# Substitutions in an antibody Fv against Trypanozoon protein yippee-like

The target was protein yippee-like from Trypanozoon, possibly one domain of it: MVQRIRVLHCGVDSYGCGHCGAYFCDKSDVISRNFNGKFGKAYLVSRCFNFYFGPAEEKELMTGKHIVRDAFCSNCDSYFGWTYDFAYEDKERYKVSRFVVERQLLQAIAAGPAAGS

The starting Fv was: VH: DVQLQESGPSLVKPSQTLSLTCSVTGDSITSRSWSWIRKFPGNRLEYMGYVNSRGEASYNPSLKSRISITRDTSKNQYYLDLNSVTTEDTATYYCANGRLDYWGQGTLVTVSA VL: DIVLTQSPATLSVTPGNSVSLSCRASQSVSILLHWYQQKSHESPRLLIKYASVLESGIPSRFSGSGSGTDFTLSINSVETEDFGMYFCQQNHNNRYTFGGGTKLEIK

In silico complex, binder last:
């Protein structure tokens, strides 16, 4: 039995976990579609829900050294992207606390009809 | 370093409930999802279901009326209960994490009169 | 349910030769297709995740390709330790299924 209510989407187009369909973010949360992940196209998004982080890792990215954490679906544990904990280059700081989501690991969830319940 | 170990009876009679325990070490079961998978004679694998970090279960629809996956967070264990078994439930049962990259050794359960 | 059809069912190979194993899905699973090896009396071992990403600790002679419905596991220069069963597995849209397996055996 669920003891706490998970974050649910309502009435808007969104992205969710490609494996289980758990809600991650609204399509309007996408800041940039000009990112690349391990699996091709990736999006920078301002916020995500229904996730947890893996361990912090220092990585040398094309844009310089960063501290990142993988992000996993809280429902099914599937990897779907990462977050930036820290950017060593000042010009990359706009990414900190934001998420990169791997487009191929998501499914689009169409807005449902508005419902009374 | 995550380790999983199945335990339970190796022989169950038809119509009874098959009950197995998975003991987890090296991780907290409240931090992850945990799965049950079985392998039939003839090498067919079937995903049975999982319990997530909030304690919510999801089941293979073919088993939904007979299956229950639960956990005891104080013992760091999770459980499989499969009701009303028949000889067709004879299989090797595995526990695994939600990503299916850590598996237990498996336990053979035979259902026979 | 999404059916995964693996072919061939059995593949006999002399060590040192290369092989390819096929997995076809009845509908698209994007890249959410994974490959497992299972040797006799062992648990399944994850080899390839997300169609093409080699799992840590797996030899580089293993590789995967494909997306959508058509996937391939390749083993370059098969070694004697590689003989056993190979399964594909998908978990698209909360529907977890396995292929029927390919047995890789010594010729």
């Amino acid at each position: 039995m669920v003891q706490r209510i998970r974050v649910l989407h309502c009435g808007v187009d969104s992205y969710g976990c490609g494996h289980c369909g758990a809600y991650f973010c609204d399509k309007s949360d996408v800041i940039s579609r000009n990112f690349n992940g391990k699996f091709g196209k990736a999006y920078l998004v301002s916020r995500c829900f229904n996730f947890y982080f893996g361990p912090a890792e220092e990585k040398e990215l094309m844009t310089g050294k960063h501290i990142v954490r993988d992000a996993f679906c809280s429902n099914c544990d599937s990897y779907f992207g990462w977050t930036y904990d820290f950017a060593y280059e000042d010009k990359e700081r706009y990414k900190v606390s934001r998420f990169v989501v791997e487009r191929q690991l998501l499914q689009a969830i169409a807005a449902g009809p508005a419902a009374g319940s | 370093d995550v380790q999983l170990q199945e335990s339970g009876p190796s022989l169950v009679k038809p119509s009874q409930t098959l009950s197995l325990t998975c003991s987890v070490t090296g991780d907290s079961i409240t931090s992850r999802s945990w799965s049950w998978i079985r392998k039939f004679p003839g090498n067919r694998l079937e995903y049975m279901g999982y319990v997530n970090s909030r304690g919510e279960a999801s089941y293979n629809p073919s088993l939904k009326s007979r299956i229950s996956i639960t956990r005891d967070t104080s013992k760091n264990q999770y459980y499989l209960d499969l009701n009303s078994v028949t000889t067709e439930d004879t299989a090797t049962y595995y526990c695994a994490n939600g990503r299916l990259d850590y598996w237990g050794q498996g336990t053979l359960v035979t259902v026979s009169a | 349910d999404i059916v995964l059809t693996q072919s061939p069912a059995t593949l006999s190979v002399t060590p040192g030769n290369s092989v390819s194993l096929s997995c076809r899905a009845s509908q698209s699973v994007s890249i959410l297709l994974h490959w497992y090896q299972q040797k006799s009396h062992e648990s399944p071992r994850l080899l390839i995740k997300y169609a093409s990403v080699l799992e840590s600790g797996i030899p580089s002679r293993f590789s995967g390709s494909g997306s959508g419905t058509d996937f391939t596991l390749s083993i370059n220069s098969v070694e004697t330790e590689d003989f056993g069963m190979y399964f594909c597995q998908q978990n698209h849209n909360n529907r977890y299924t396995f292929g029927g397996g390919t047995k890789l055996e010594i010729k």

All structures and binding changes here were predicted by computer, not measured.

## The light chain around target H19

Round 1 tried L:Y50N (H: and L: mark the binder's heavy and light chains, each numbered sequentially, and unprefixed residues are the target's). This CDR-L2 tyrosine lay against H19, F39 and L105. After the substitution, the binder was predicted to bind far more loosely, and the starting design remained the parent sequence. The variant could not be placed reliably on the target, but asparagine was presumably too small and polar to cover that aromatic and aliphatic patch.

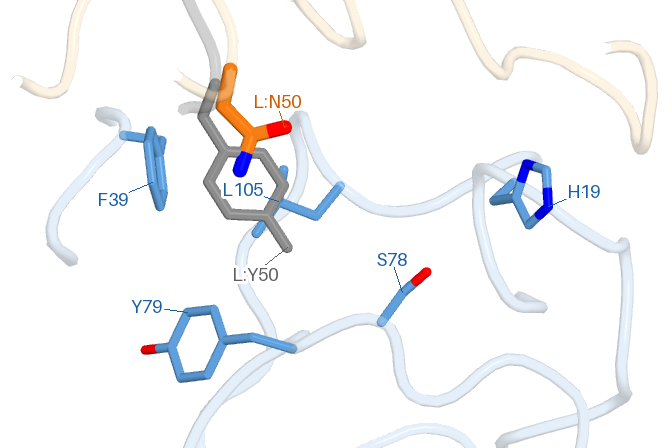
L:Y50N with target H19, F39 and L105, showing the old side chain in gray, the new one in orange and target residues in blue. Only one of the repeated predictions is pictured each time, with dashes for its possible hydrogen bonds; the discussion ignores those that don't recur across predictions.

Round 2 was L:L32F + L:N91S. The CDR-L1 leucine rested on G18 and H19, while the CDR-L3 asparagine touched H19 and hydrogen-bonded to it. Carrying both, the binder was expected to be weaker than the parent sequence, and they were dropped. No dependable complex emerged. Phenylalanine may have crowded the histidine, or serine may have been too short to reach it.

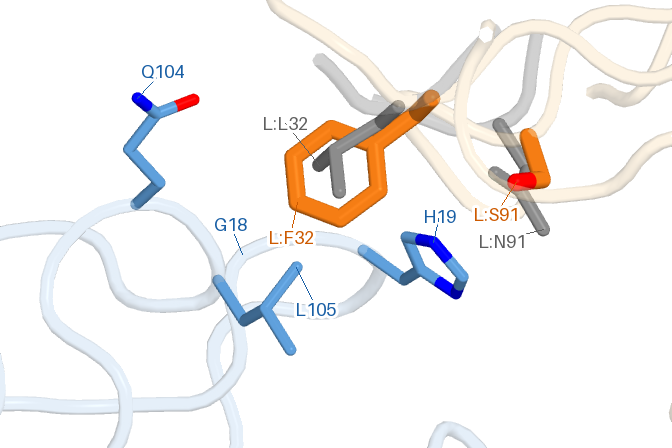
L:L32F + L:N91S beside target G18, H19, Q104 and L105.

## CDR-H1 and the end of CDR-L3

Round 3 combined H:S31G + L:Y96W, at positions that only grazed Y52 and C76, respectively. Versus the parent sequence, the pair was predicted to bind better, and it was carried forward. Both new residues still made only light contact, the glycine with Y52 and D77 and the tryptophan with C76, although H:Y50 now packed against N75. The larger ring may have helped seat its neighbours, but this round could not separate the two effects.

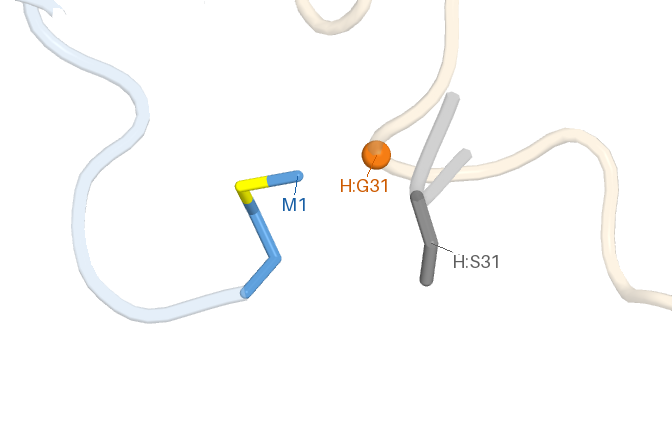
H:S31G shown with target M1.

Round 4 changed that glycine, which skimmed Y52 and D77, with H:G31L. After this substitution, the binder was predicted to bind about as before, so glycine stayed. Leucine brushed the same residues, while H:R32 and H:S33 picked up contacts with D77. Such different side chains performing alike suggested a tolerant position on the rim.

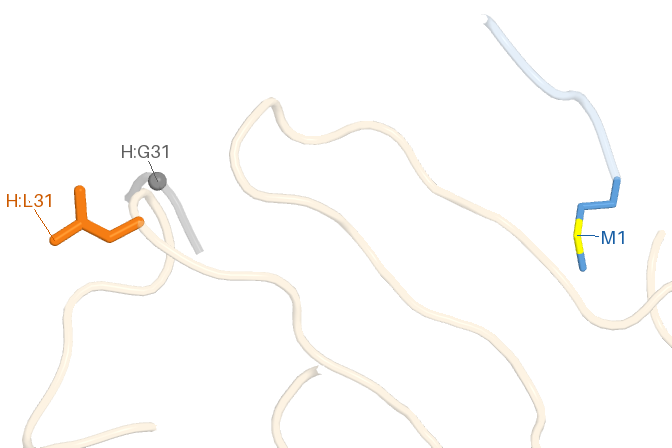
H:G31L shown with target M1.

Round 5 moved next door with H:R32E, replacing an arginine that leaned on Y52. Carrying the glutamate, the binder was modelled as much weaker than the parent sequence, which was retained. Its placement was too uncertain to read contacts from. Arginine can lie flat on an aromatic ring, whereas glutamate is poorly suited to that and may also have been repelled by nearby D77.

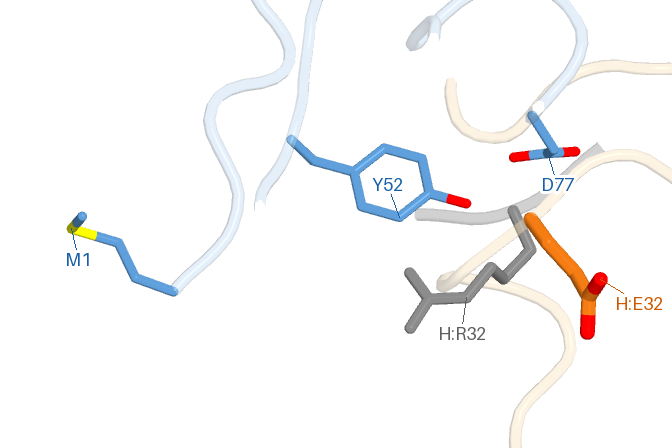
H:R32E beside target M1, Y52 and D77.

## The light-chain loops at target G18, H19 and C20

Round 6 paired L:Y50K + L:N91E. The tyrosine covered H19, F39 and L105, and the asparagine hydrogen-bonded to H19. Versus the parent sequence, the variant was expected to bind far worse, and it was discarded. There was no trustworthy pose to inspect. Losing the ring and burying charges around the histidine were both plausible costs.

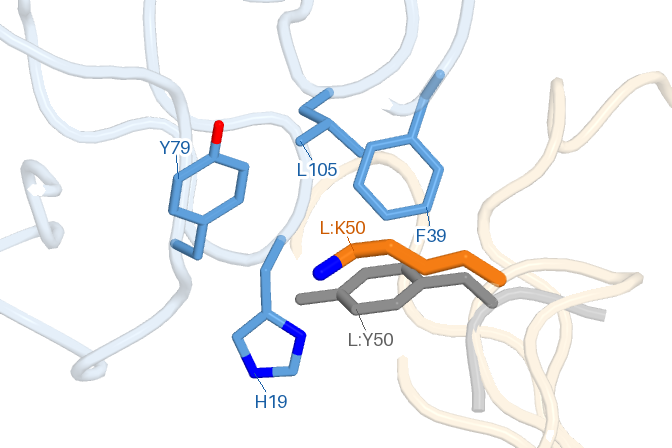
L:Y50K beside target H19, F39, Y79 and L105.

Round 7 tested L:N91Y + L:N94S. The first asparagine packed and hydrogen-bonded against H19, while the second made a backbone-to-backbone bond with H19 and rested on C20. After these substitutions, the binder was predicted to bind more loosely, and neither was kept. L:Y91 touched H19 and C76 but lacked the hydrogen bond. L:S94 kept the backbone pairing and traded packing on C20 for a bond to its backbone. Either exchange could have worsened the fit around this target loop.

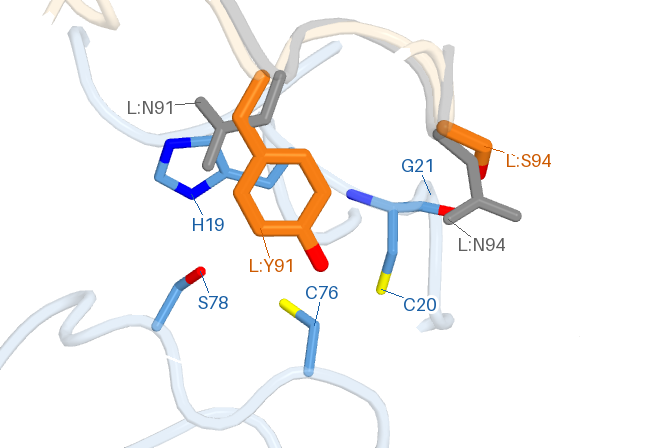
L:N91Y + L:N94S with target H19, C20 and C76.

Round 8 was L:L32K + L:H92L. The leucine by then contacted G18, H19 and L105, and the histidine sat at the edge of G18 and H19. Carrying the pair, the binder was expected to be far weaker than the parent sequence, which stood. No binding mode was predicted with confidence. A charged lysine in the leucine's close-packed site was a reasonable suspect, though L:H92L may have contributed.

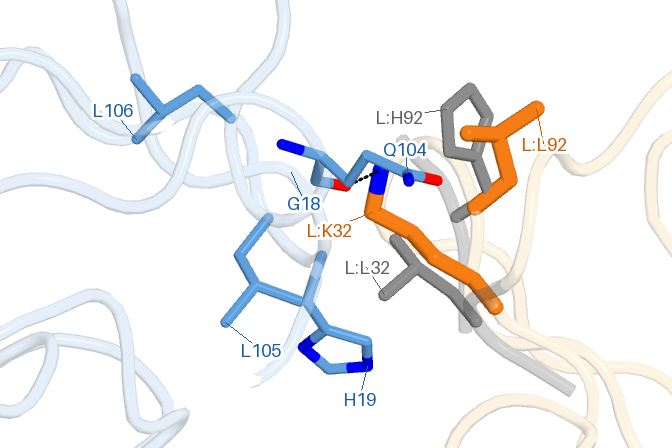
L:L32K + L:H92L with target G18, H19 and Q104 through L106.

Round 9 changed the same histidine, with its glancing contact on G18 and H19, by itself: L:H92Y. Versus the parent sequence, this was predicted to bind better, and it became the new parent. The tyrosine hardly engaged the target either, but L:W96 now pressed on H19 and hydrogen-bonded to its backbone. H:R54 also lost its packing on R4 and R6, along with an unfavorable approach to the positive charge of R6. The benefit therefore looked indirect, perhaps a better-seated CDR-L3.

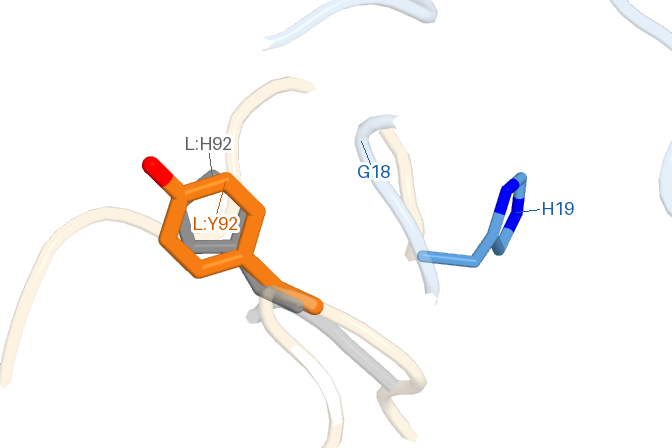
L:H92Y beside target G18 and H19.

## The loops around target N75, C76 and D77

Round 10 introduced H:R32V where the arginine now spanned Y52 and D77. After the substitution, the binder was predicted to bind much more loosely, so arginine stayed. Valine touched D77 but not Y52. Packing was also lost between H:S33 and C76 and between L:W96 and H19, and H:R54 again neared the charge of R6. New hydrogen bonds elsewhere did not compensate. Together with H:R32E, this suggested a need for length, positive charge or both.

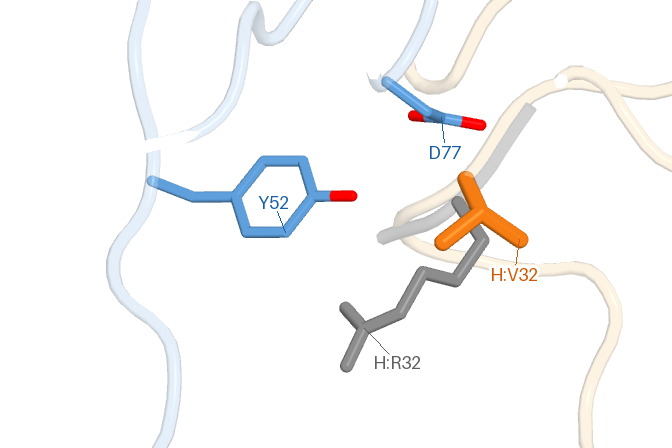
H:R32V beside target Y52 and D77.

Round 11 made H:S33G + H:Y59N. The serine hydrogen-bonded to the N75 backbone, sat against C76 and bonded to D77 through its own backbone, while the tyrosine merely brushed V2. Carrying these, the binder was modelled as weaker than the parent sequence, and they were set aside. Glycine kept only the backbone bond, H:N59 had no lasting contact, and H:R32 came off D77. H:E56 gained a salt bridge to R6, but H:R54 also pressed close to that arginine. Losing the serine side chain seemed the likelier cause, although it was not tested alone.

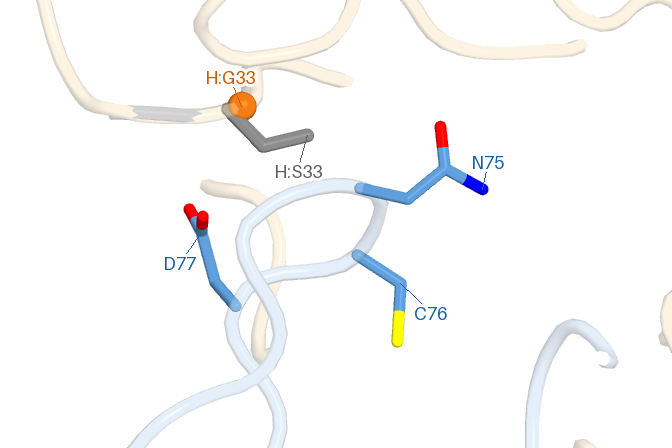
H:S33G with target N75, C76 and D77.

Round 12 joined H:G98N + L:S30G. The CDR-H3 glycine scarcely reached C76 and D77, and the CDR-L1 serine hydrogen-bonded to the Q104 backbone. Versus the parent sequence, the combination was expected to bind better, and both were carried forward. H:N98 formed a hydrogen bond to the C76 backbone, while L:G30 had no persistent contact. A bond in the middle of the interface may have been worth more than one at its edge, but neither substitution was isolated.

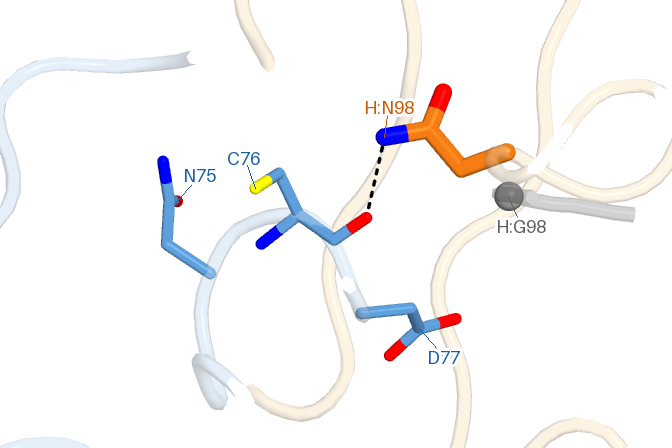
H:G98N with target N75, C76 and D77.

Round 13 restored a starting residue with L:W96Y. The tryptophan at this point lay against H19 and C76 and hydrogen-bonded to the H19 backbone. After the reversion, the binder was predicted to bind far more loosely, and tryptophan was retained. Tyrosine only grazed both residues, and new bonds from H:S33 to D77 and L:N91 to H19 did not make up the difference. In this background the indole itself mattered, probably because it could bridge two target loops while donating a hydrogen bond.

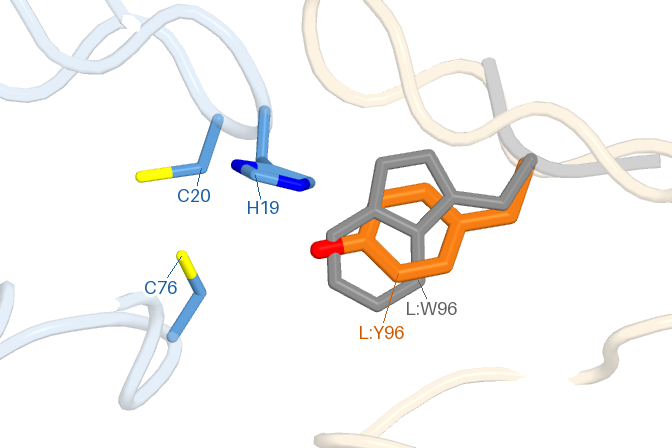
L:W96Y beside target H19, C20 and C76.

## CDR-H2 and the light-chain loops

Round 14 tried H:S58Y + L:R95Q, where neither original residue consistently met the target. Carrying both, the binder was expected to be about as strong as the parent sequence, which stayed in place. H:Y58 hydrogen-bonded to R6 and N75 and rested on N75, while L:Q95 remained out of steady contact. The added contacts did not explain the unchanged result.

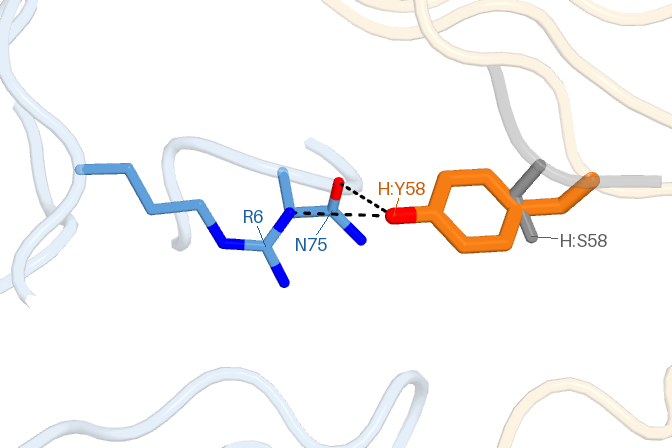
H:S58Y beside target R6 and N75.

Round 15 was L:L32R + L:N91H. The leucine lay on G18 and H19, and the asparagine packed against H19. Versus the parent sequence, the pair was predicted to bind far worse, and it was dropped. Both new residues kept that packing and added hydrogen bonds, L:R32 to the backbones of Q104 and L106, and L:H91 to H19. However, L:W96 lost its hold on H19, and L:N93 lost a bond to Q107. The bulkier side chains may have made their own contacts at the expense of more valuable ones.

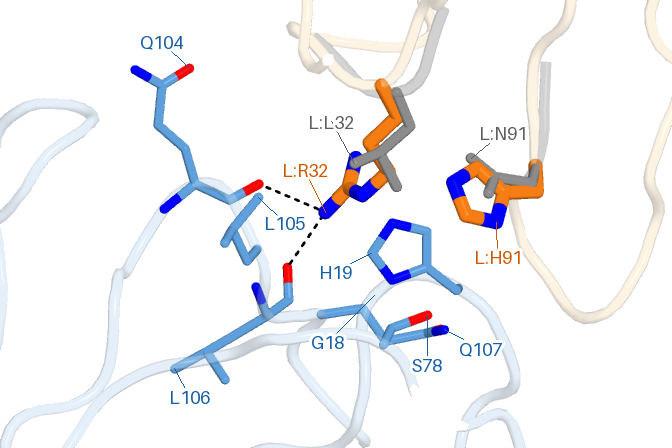
L:L32R + L:N91H with target G18, H19 and Q104 through Q107.

Round 16 applied H:S58Y alone to the serine that had no stable target contact. After this substitution, the binder was predicted to bind about as before, and the parent sequence was unchanged. The tyrosine again engaged R6 and N75. Bonds to exposed polar groups often just replace bonds to water, which might explain the lack of gain. The match with round 14 also suggested that L:R95Q had little effect.

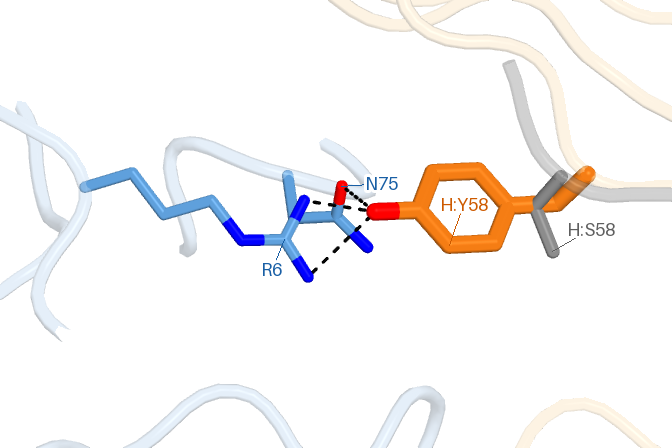
H:S58Y shown with target R6 and N75.

Round 17 combined H:E56D + L:Y50R. The glutamate made only passing contact with R6, while the tyrosine still covered H19, F39 and L105. Carrying the two, the binder was expected to be much weaker than the parent sequence, and neither was adopted. The complex could not be modelled reliably. H:E56D could not be cleared, but asparagine, lysine and arginine at L:50 had all accompanied large predicted losses, pointing to the missing ring.

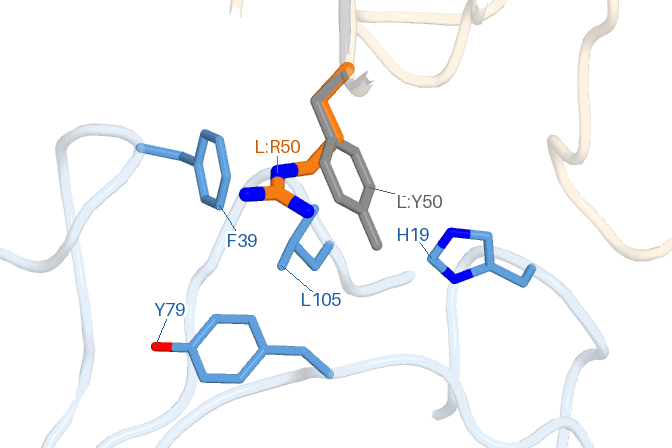
L:Y50R, with the variant overlaid on the earlier design's pose, beside target H19, F39, Y79 and L105.

## The heavy-chain arginines at target Y52

Round 18 made H:R32M + H:R99Y. H:R32 lay across Y52 and D77, while H:R99 packed against F72 and D77 and hydrogen-bonded to Y52 and the D77 backbone. Versus the parent sequence, this variant was expected to bind far worse, and it was not kept. Methionine only brushed D77, and tyrosine skimmed F72 and D77 through Y79. H:S33 and H:N52 lost their bonds to N75 as neighbouring contacts shifted toward C76 and D77. The replacements apparently lacked arginine's mix of reach, charge and hydrogen-bond donors, though their shares of the loss were unknown.

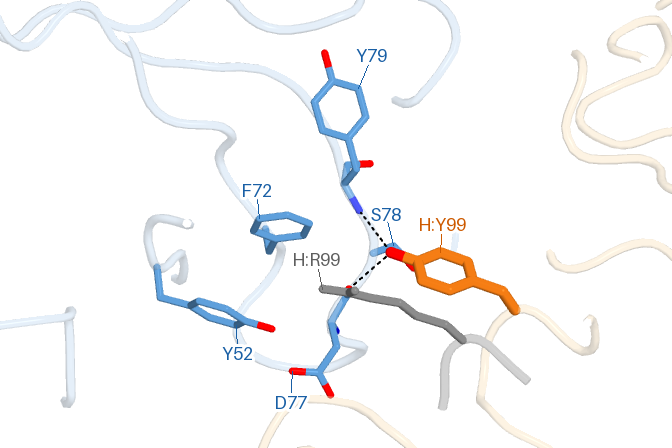
H:R99Y beside target Y52, F72 and D77 through Y79.

## The whole interface

The best design came from round 12 and carried H:S31G + H:G98N + L:S30G + L:H92Y + L:Y96W. It was predicted to bind far better than the start, with a confidently modelled interface.

Its sequence was: VH: DVQLQESGPSLVKPSQTLSLTCSVTGDSITGRSWSWIRKFPGNRLEYMGYVNSRGEASYNPSLKSRISITRDTSKNQYYLDLNSVTTEDTATYYCANNRLDYWGQGTLVTVSA VL: DIVLTQSPATLSVTPGNSVSLSCRASQSVGILLHWYQQKSHESPRLLIKYASVLESGIPSRFSGSGSGTDFTLSINSVETEDFGMYFCQQNYNNRWTFGGGTKLEIK

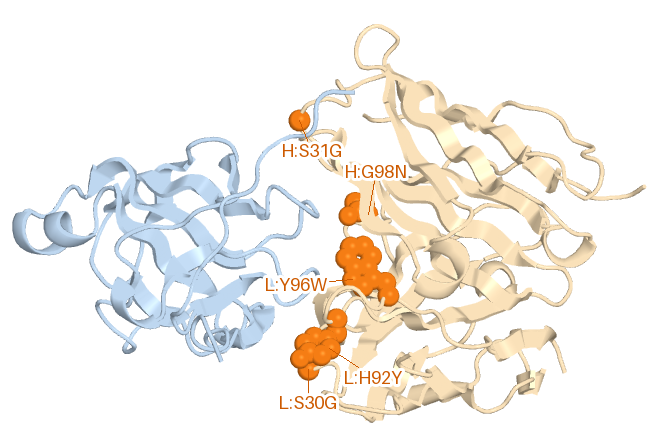
The final complex, with the target in pale blue, the binder in pale orange and side chains that differ from the start as orange spheres.

The predictions favored a binder that gripped two target loops, G18 to C20 and S74 to D77. Around the first, they preferred an aromatic L:Y50 over H19, F39 and L105, and tryptophan at L:96 bridging H19 and C76. Nonpolar L:L32 and compact, neutral L:N91 were best left alone, although both were only changed in pairs. L:N93 and L:N94 supplied backbone pairing, and tyrosine at L:92 seemed to help indirectly.

Around the second loop, the predictions favored long, positive side chains at H:32 and H:99, against Y52 and D77. They also favored small hydrogen-bonding residues, H:S33, H:N52 and H:N98, along N75 and C76, with H:Y50 resting on N75. H:31, H:58 and L:95 appeared more tolerant.

The changes to avoid, on these predictions, were removing the ring at L:50, shrinking L:W96, replacing the arginines beside Y52, and putting charge or extra bulk at L:32 and L:91. Added hydrogen bonds were no guarantee of better predicted binding, particularly when the existing contacts on H19 were disturbed.